Side-chain changes in a minibinder modelled against a PelD protein

The target was a PelD GGDEF domain-containing protein from Pseudoalteromonas sp. BSi20652, possibly represented by only one domain. The binding site was a largely hydrophobic helical stretch near its N-terminus, together with neighbouring loops and their charged residues.

Target sequence: MVLFWSKKYNFFALKNTTLTLLAVMAGHIGDLLRHEITNPVMTSKESPYFIRQVKRTNKEAKRYRIPSQLLKIKANSITDESRVLMGYLSDARRGLDIYLYDDDKQTLLLLMPLADELEKSGFIARVNSWSKERTGKNLAELDIVIEQQLALPISSDDIKRLVTLS

Starting binder, 82 residues in three helices: HMSDEEMRRLLRLQEQIVRNVEMLLEHYRRQGDYDRYRRVREEYEKFYDIYREFLEDPDVDVEDALERFLPAAHRLVRALRQ

A model of the two together, with the target as the first chain:
Amino acid sequence: MVLFWSKKYNFFALKNTTLTLLAVMAGHIGDLLRHEITNPVMTSKESPYFIRQVKRTNKEAKRYRIPSQLLKIKANSITDESRVLMGYLSDARRGLDIYLYDDDKQTLLLLMPLADELEKSGFIARVNSWSKERTGKNLAELDIVIEQQLALPISSDDIKRLVTLS
Amino acid sequence: HMSDEEMRRLLRLQEQIVRNVEMLLEHYRRQGDYDRYRRVREEYEKFYDIYREFLEDPDVDVEDALERFLPAAHRLVRALRQ
């Protein structure tokens, strides 16, 4: 009895997970296509778009329990090297991840849709490696910190606090 | 175990993803971003092959195909992340 119900339950879960993932995935890929090819409005101080994407991704995380990450990256020492790296990260919009950069505050907000904790850690490792290749220094050596790491879903108040940079 | 409505939804979502990823791949190729092109294409082809199984094989073992498809979808997402 248990083995029979366990197998049937596994297929039901697999089917529902697949359909849910495809629906969320299709939406984010469509958005990537629009921004990569047709409307590159993501590279500046356009917080209304970023906030909309955070709220959308947060709603998906609440509704479907699909992991996503929201990071706040800040350069504590403003140097030519840190400004170059932060500028590069904010201007190199090349994938699903969505960036909002404040050059005056040297703060980068990063939304990673569909990213679990392992993918977040992989991103951090890649950025450190990339920084070391480009500058000879990793993020910590440039005094660049990941000030906040938030697994979605989060509260609406937390979204407001993060994106208004209070 | 998959209803006709569920199968049509699966195929529609897969087709939407296929169309959009093909446009992205052409964009990466035109931009000369060949490392991204090859990385995404590799995972896209695996995703596409399973989509074709659902589309073209009336005898497809749906559970087996979904078990292969879910990891393929995750790998495609990872490739598109960068």

All structures and binding outcomes described here were predicted by computer, and none was measured. Each candidate was built from, and compared with, the best design so far, called the parent.

The first candidate combined R9M and E63V. Binder R9, in the first helix, grazed target L19 and A23, while E63, in the third, lay against target F11. The variant's predicted hold on the target was about the same. M9 settled against L19 and V63 kept the F11 contact, suggesting that neither original charge was essential. The starting design remained the parent.

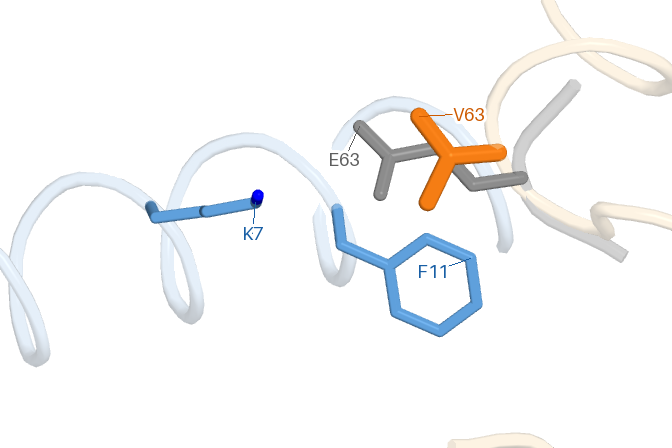
E63V with target K7 and F11; in the close-ups, old side chains are gray, new ones orange and target residues blue. The close-ups each come from a single predicted structure, whose polar contacts are dashed; the description keeps to bonds found in a majority of the models.

M2Q altered the binder's N-terminal loop, where methionine rested on target K15. Checked in silico, it looked like a downgrade and was dropped. Glutamine made no lasting contact, and the first helix lost packing against target M25, A26 and I29. A polar amide was probably a poor partner for the hydrocarbon stem of the lysine.

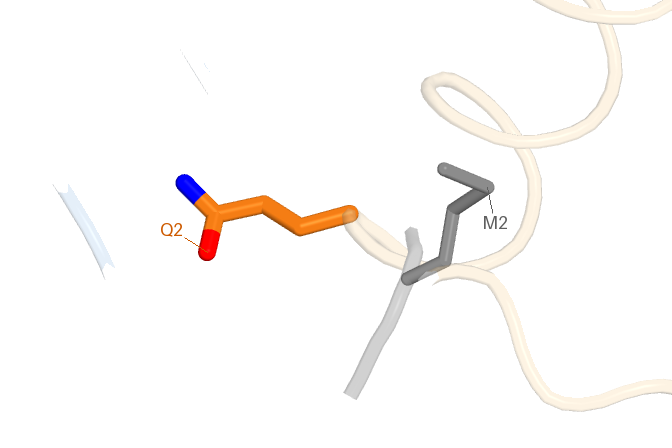
M2Q, with the old binder laid onto the new pose and no target residue near enough to be drawn.

L80V shortened a residue near the end of the third helix that touched target I29 and L96 and formed a backbone hydrogen bond with L96. The computed verdict was reduced binding, so leucine stayed. Valine still touched L96 but lost I29 and the hydrogen bond. Its shorter, branched side chain probably could not bridge the target's helix and loop.

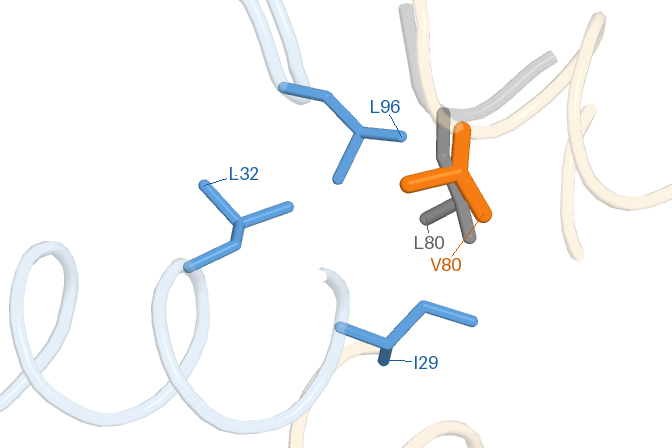
L80V with target I29, L32 and L96.

The next candidate paired M2L with F54L. Binder M2 lay on target K15, whereas F54, in the second helix, had no lasting target contact. Placed in the parent, the pair shifted predicted binding very favorably, and both changes were carried forward. L2 kept the K15 contact and L54 stayed off the interface. Elsewhere, binder L10 and Q14 gained target L22, and binder L70 exchanged target T17 for Y9, although V62 and L66 gave up contacts. The helices may have settled differently, but neither change could be credited alone.

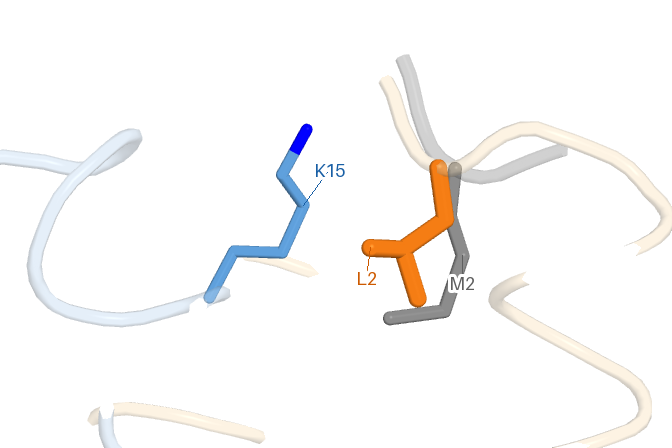
M2L with target K15.

R78N replaced a third-helix arginine that, in this parent, only brushed target E119. According to the prediction, the variant bound better, and it became the parent. Asparagine lay against E119 and hydrogen-bonded to it, while binder R81 gained a backbone hydrogen bond with target L96. A short, well-placed donor apparently served this glutamate better than a long, flexible side chain of opposite charge.

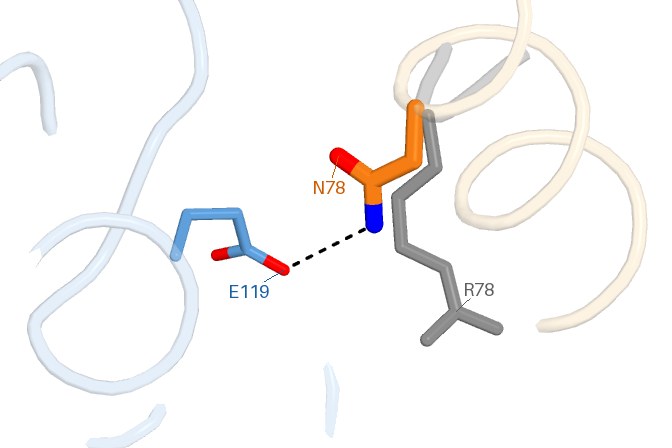
R78N with target E119.

F47M and L70K were introduced together. Binder F47 reached from the second helix to target L22, and L70, in the third, contacted target Y9 and L14. The modelled hold on the target was much weaker, and the pair was discarded. M47 left the interface, K70 moved to target T18 and L21, and the first helix lost contacts with target L19 and L22. Losing the aromatic ring or bringing a charge onto a nonpolar surface could each have contributed.

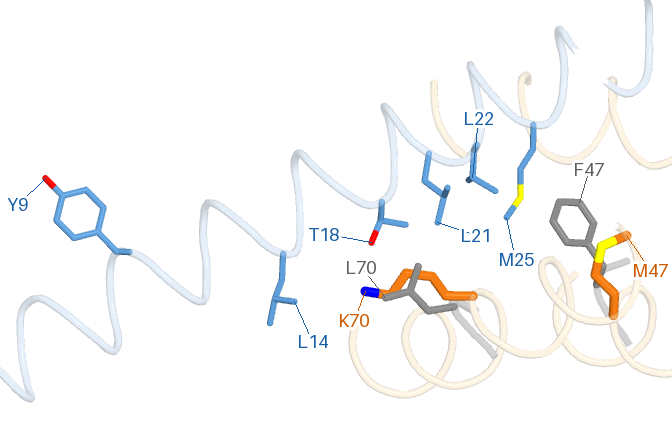
L70K and F47M with target Y9, L14, T18, L21, L22 and M25.

Q82R changed the binder's last residue, which had only slight contact with target G95. In silico, the exchange looked roughly neutral, and the parent was retained. Arginine lay against target R126, bringing like charges together. Added packing may have offset the repulsion, or the chain end may simply have mattered little.

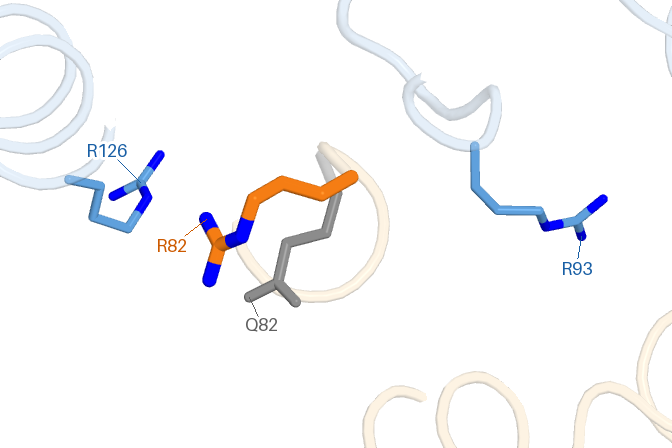
Q82R with target R93 and R126.

Another candidate carried R9V and H74Y. Binder R9 now rested on target L19, while H74, in the third helix, touched target W5 and hydrogen-bonded to target E119. The predicted verdict was reduced binding, and neither change was kept. V9 contacted target Y9 and L14, and Y74 turned to target L21 and M25. The histidine's bond to E119 disappeared, as did the salt bridge from binder E6 to target K15. These polar losses were a plausible cause, although the two changes were not separated.

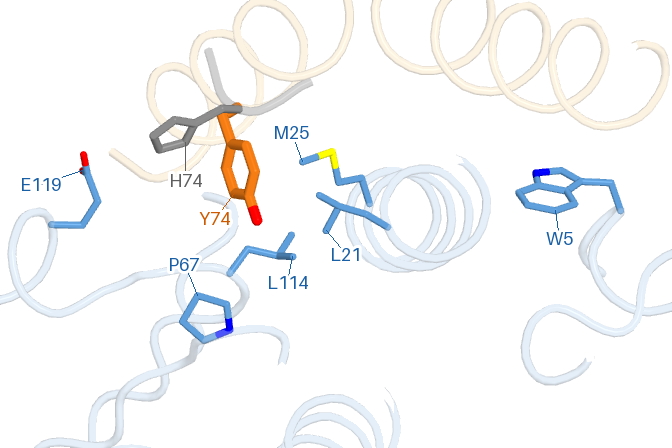
H74Y with target W5, L21, M25, P67, L114 and E119.

A73M and L80E both fell in the third helix. Binder A73 sat against target M25, and L80 against target I29 and L32, with its backbone bonded to target L96. In the parent, they shifted predicted binding very unfavorably and were rejected. The complex could not be modelled reliably, so no new contacts could be assigned. Methionine may have crowded a space suited to alanine, and glutamate would have put a charge among hydrophobic side chains.

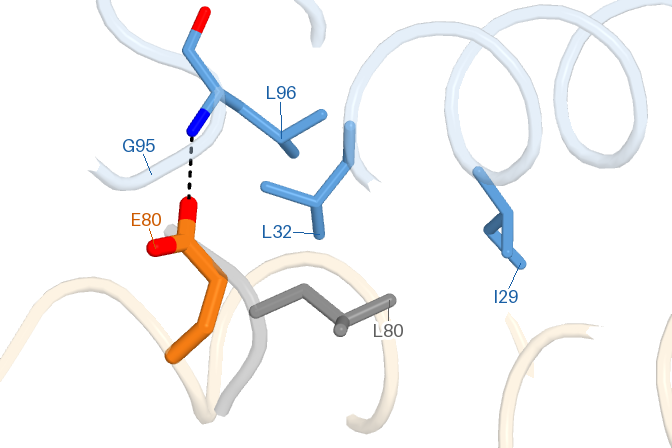
L80E with target I29, L32, G95 and L96.

L24R was combined with L70F. Binder L24, in the first helix, covered target L32, L33 and E36, while L70 met target Y9 and L14. The variant was predicted to bind far worse than the parent, which was retained. Again, no dependable binding arrangement emerged. Despite the nearby E36, arginine may have been ill suited to the two leucines, or phenylalanine too bulky at position 70.

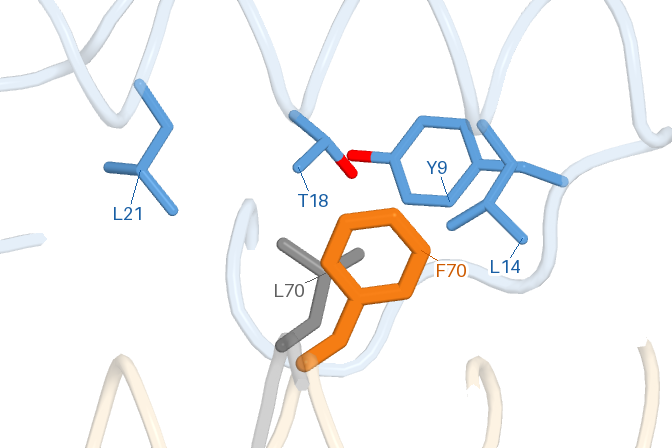
L70F with target Y9, L14, T18 and L21, the variant laid onto the earlier design's pose.

The following candidate joined A65V to N78R in the third helix. Binder A65 had no persistent target contact, and N78 hydrogen-bonded to target E119. The computed hold on the target was weaker, so the parent stood. V65 remained off the interface, R78 scarcely reached E119, and binder R81 lost its backbone bond to target L96. This mirrored the earlier R78N result, making the loss of asparagine the likelier cause.

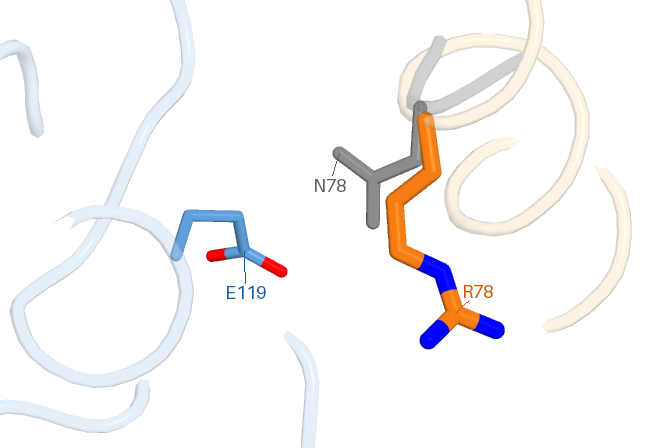
N78R with target E119.

H27N altered a residue late in the first helix that leaned on target E36. Checked computationally, it made little difference and was not adopted. Asparagine only skimmed target L33, E36 and I37, which suggested that the histidine's contact at this edge contributed little.

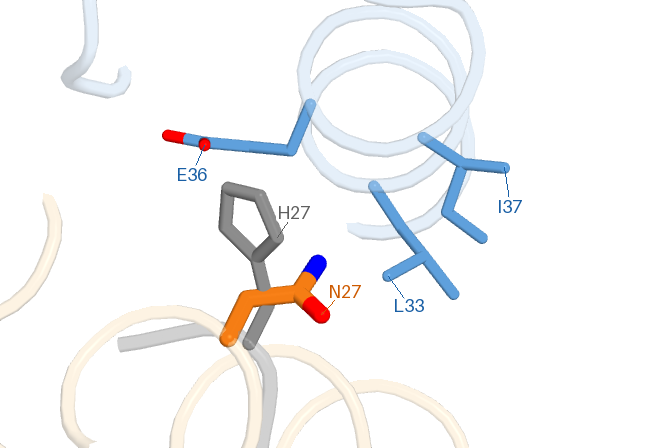
H27N with target L33, E36 and I37.

L10V and L80W changed leucines at opposite ends of the interface. Binder L10 touched target L19 and L22, while L80 touched target I29 and L32 and bonded to the backbone of L96. The modelled verdict was reduced binding, and both leucines stayed. V10 preserved its contacts, but W80 lay against target L32 and G95, without I29 or the backbone bond. Binder I17 also lost target L22 and I29. The large indole may have pushed the surfaces apart, though a contribution from L10V could not be excluded.

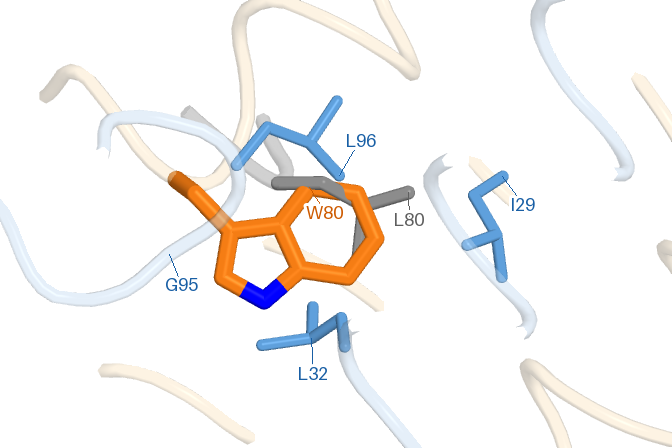
L80W with target I29, L32, G95 and L96.

L13F enlarged a first-helix residue lying on target L22 and A23. Placed in the parent, it left predicted binding about where it was and was not carried forward. Phenylalanine kept the same partners, so this spot apparently had room for a ring without rewarding it.

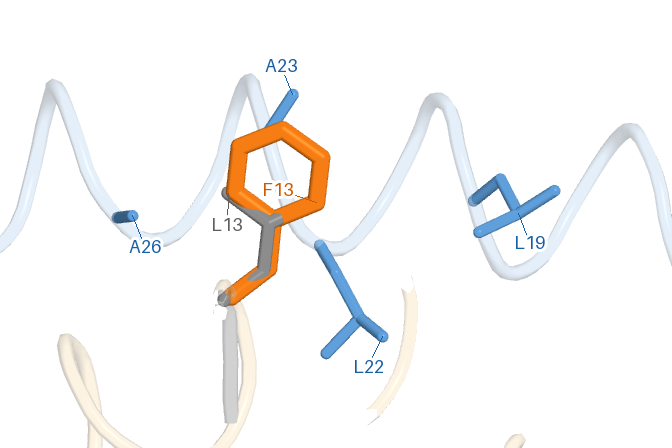
L13F with target L19, L22, A23 and A26.

F69L and L70K changed adjacent third-helix residues. Binder F69 spanned target T18 and L22, and L70 contacted target Y9 and L14. According to the prediction, the variant bound worse than the parent, and it was set aside. L69 reached only T18, while K70 gave up the leucine's partners and hydrogen-bonded to target T17. Binder L10 and Q14 also lost target L22. The new polar contact probably could not repay the lost hydrophobic packing, whichever change mattered more.

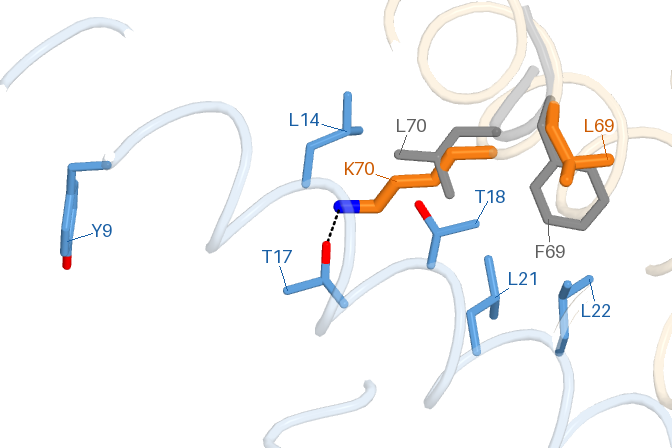
L70K and F69L with target Y9, L14, T17, T18, L21 and L22.

E6P replaced a glutamate early in the first helix that lay against target K15 and formed a salt bridge with it. The predicted hold on the target was weaker, and glutamate was kept. Proline only grazed target L19, and binder L2 lost K15 as well. Removing the charge pair probably cost binding, and proline, lacking a backbone amide hydrogen, may also have disturbed the helix.

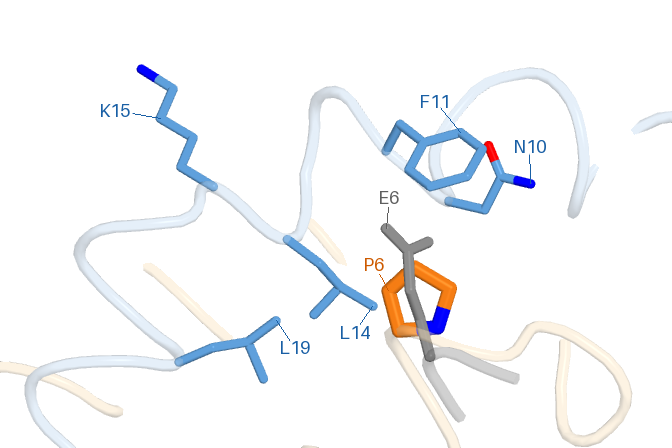
E6P with target N10, F11, L14, K15 and L19.

The best design overall carried M2L, F54L and R78N. It was predicted to bind far better than the starting design, with a confidently modelled interface.

Final sequence: HLSDEEMRRLLRLQEQIVRNVEMLLEHYRRQGDYDRYRRVREEYEKFYDIYRELLEDPDVDVEDALERFLPAAHRLVNALRQ

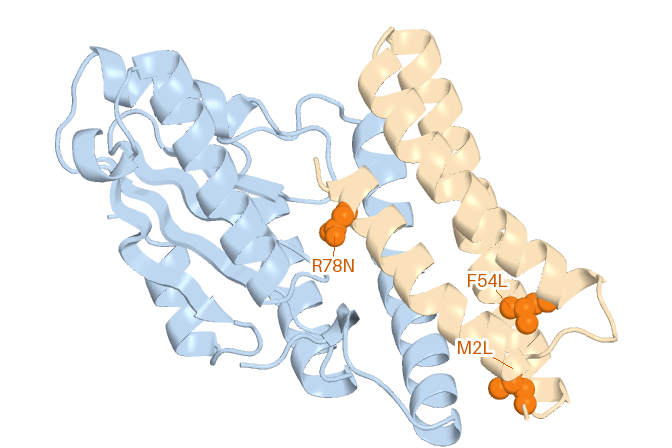
The final complex, with the target pale blue, the binder pale orange and side chains that differ from the start as orange spheres.

The predictions favored a hydrophobic binder face along the target's helical stretch. Binder L10, L13, I17, F47 and F69 gathered around target L22, with V21 and L24 continuing toward target I29, L32 and L33, and A73 and V77 meeting target M25. Leucine was preferred at binder position 80, where valine lowered predicted binding and candidates containing tryptophan or glutamate also fell behind. Leucine at 70, facing target Y9 and L14, was likewise best kept, although its replacements always came with another change.

Polar anchors were favored at both ends. Target K15 was best served by a nonpolar side chain at binder position 2 and glutamate at 6. Target E119 suited the compact hydrogen bonding of binder N78 and probably H74, while binder R81 paired with target D97 and bonded to the neighbouring loop backbones. Binder positions 13, 27, 63 and 82 tolerated the replacements tried, and L54 was worth retaining alongside L2. The predictions argued against proline at 6 and, less directly, against adding charges to the hydrophobic face, losing the rings at 47 and 69, or adding bulk at 70, 73 and 80.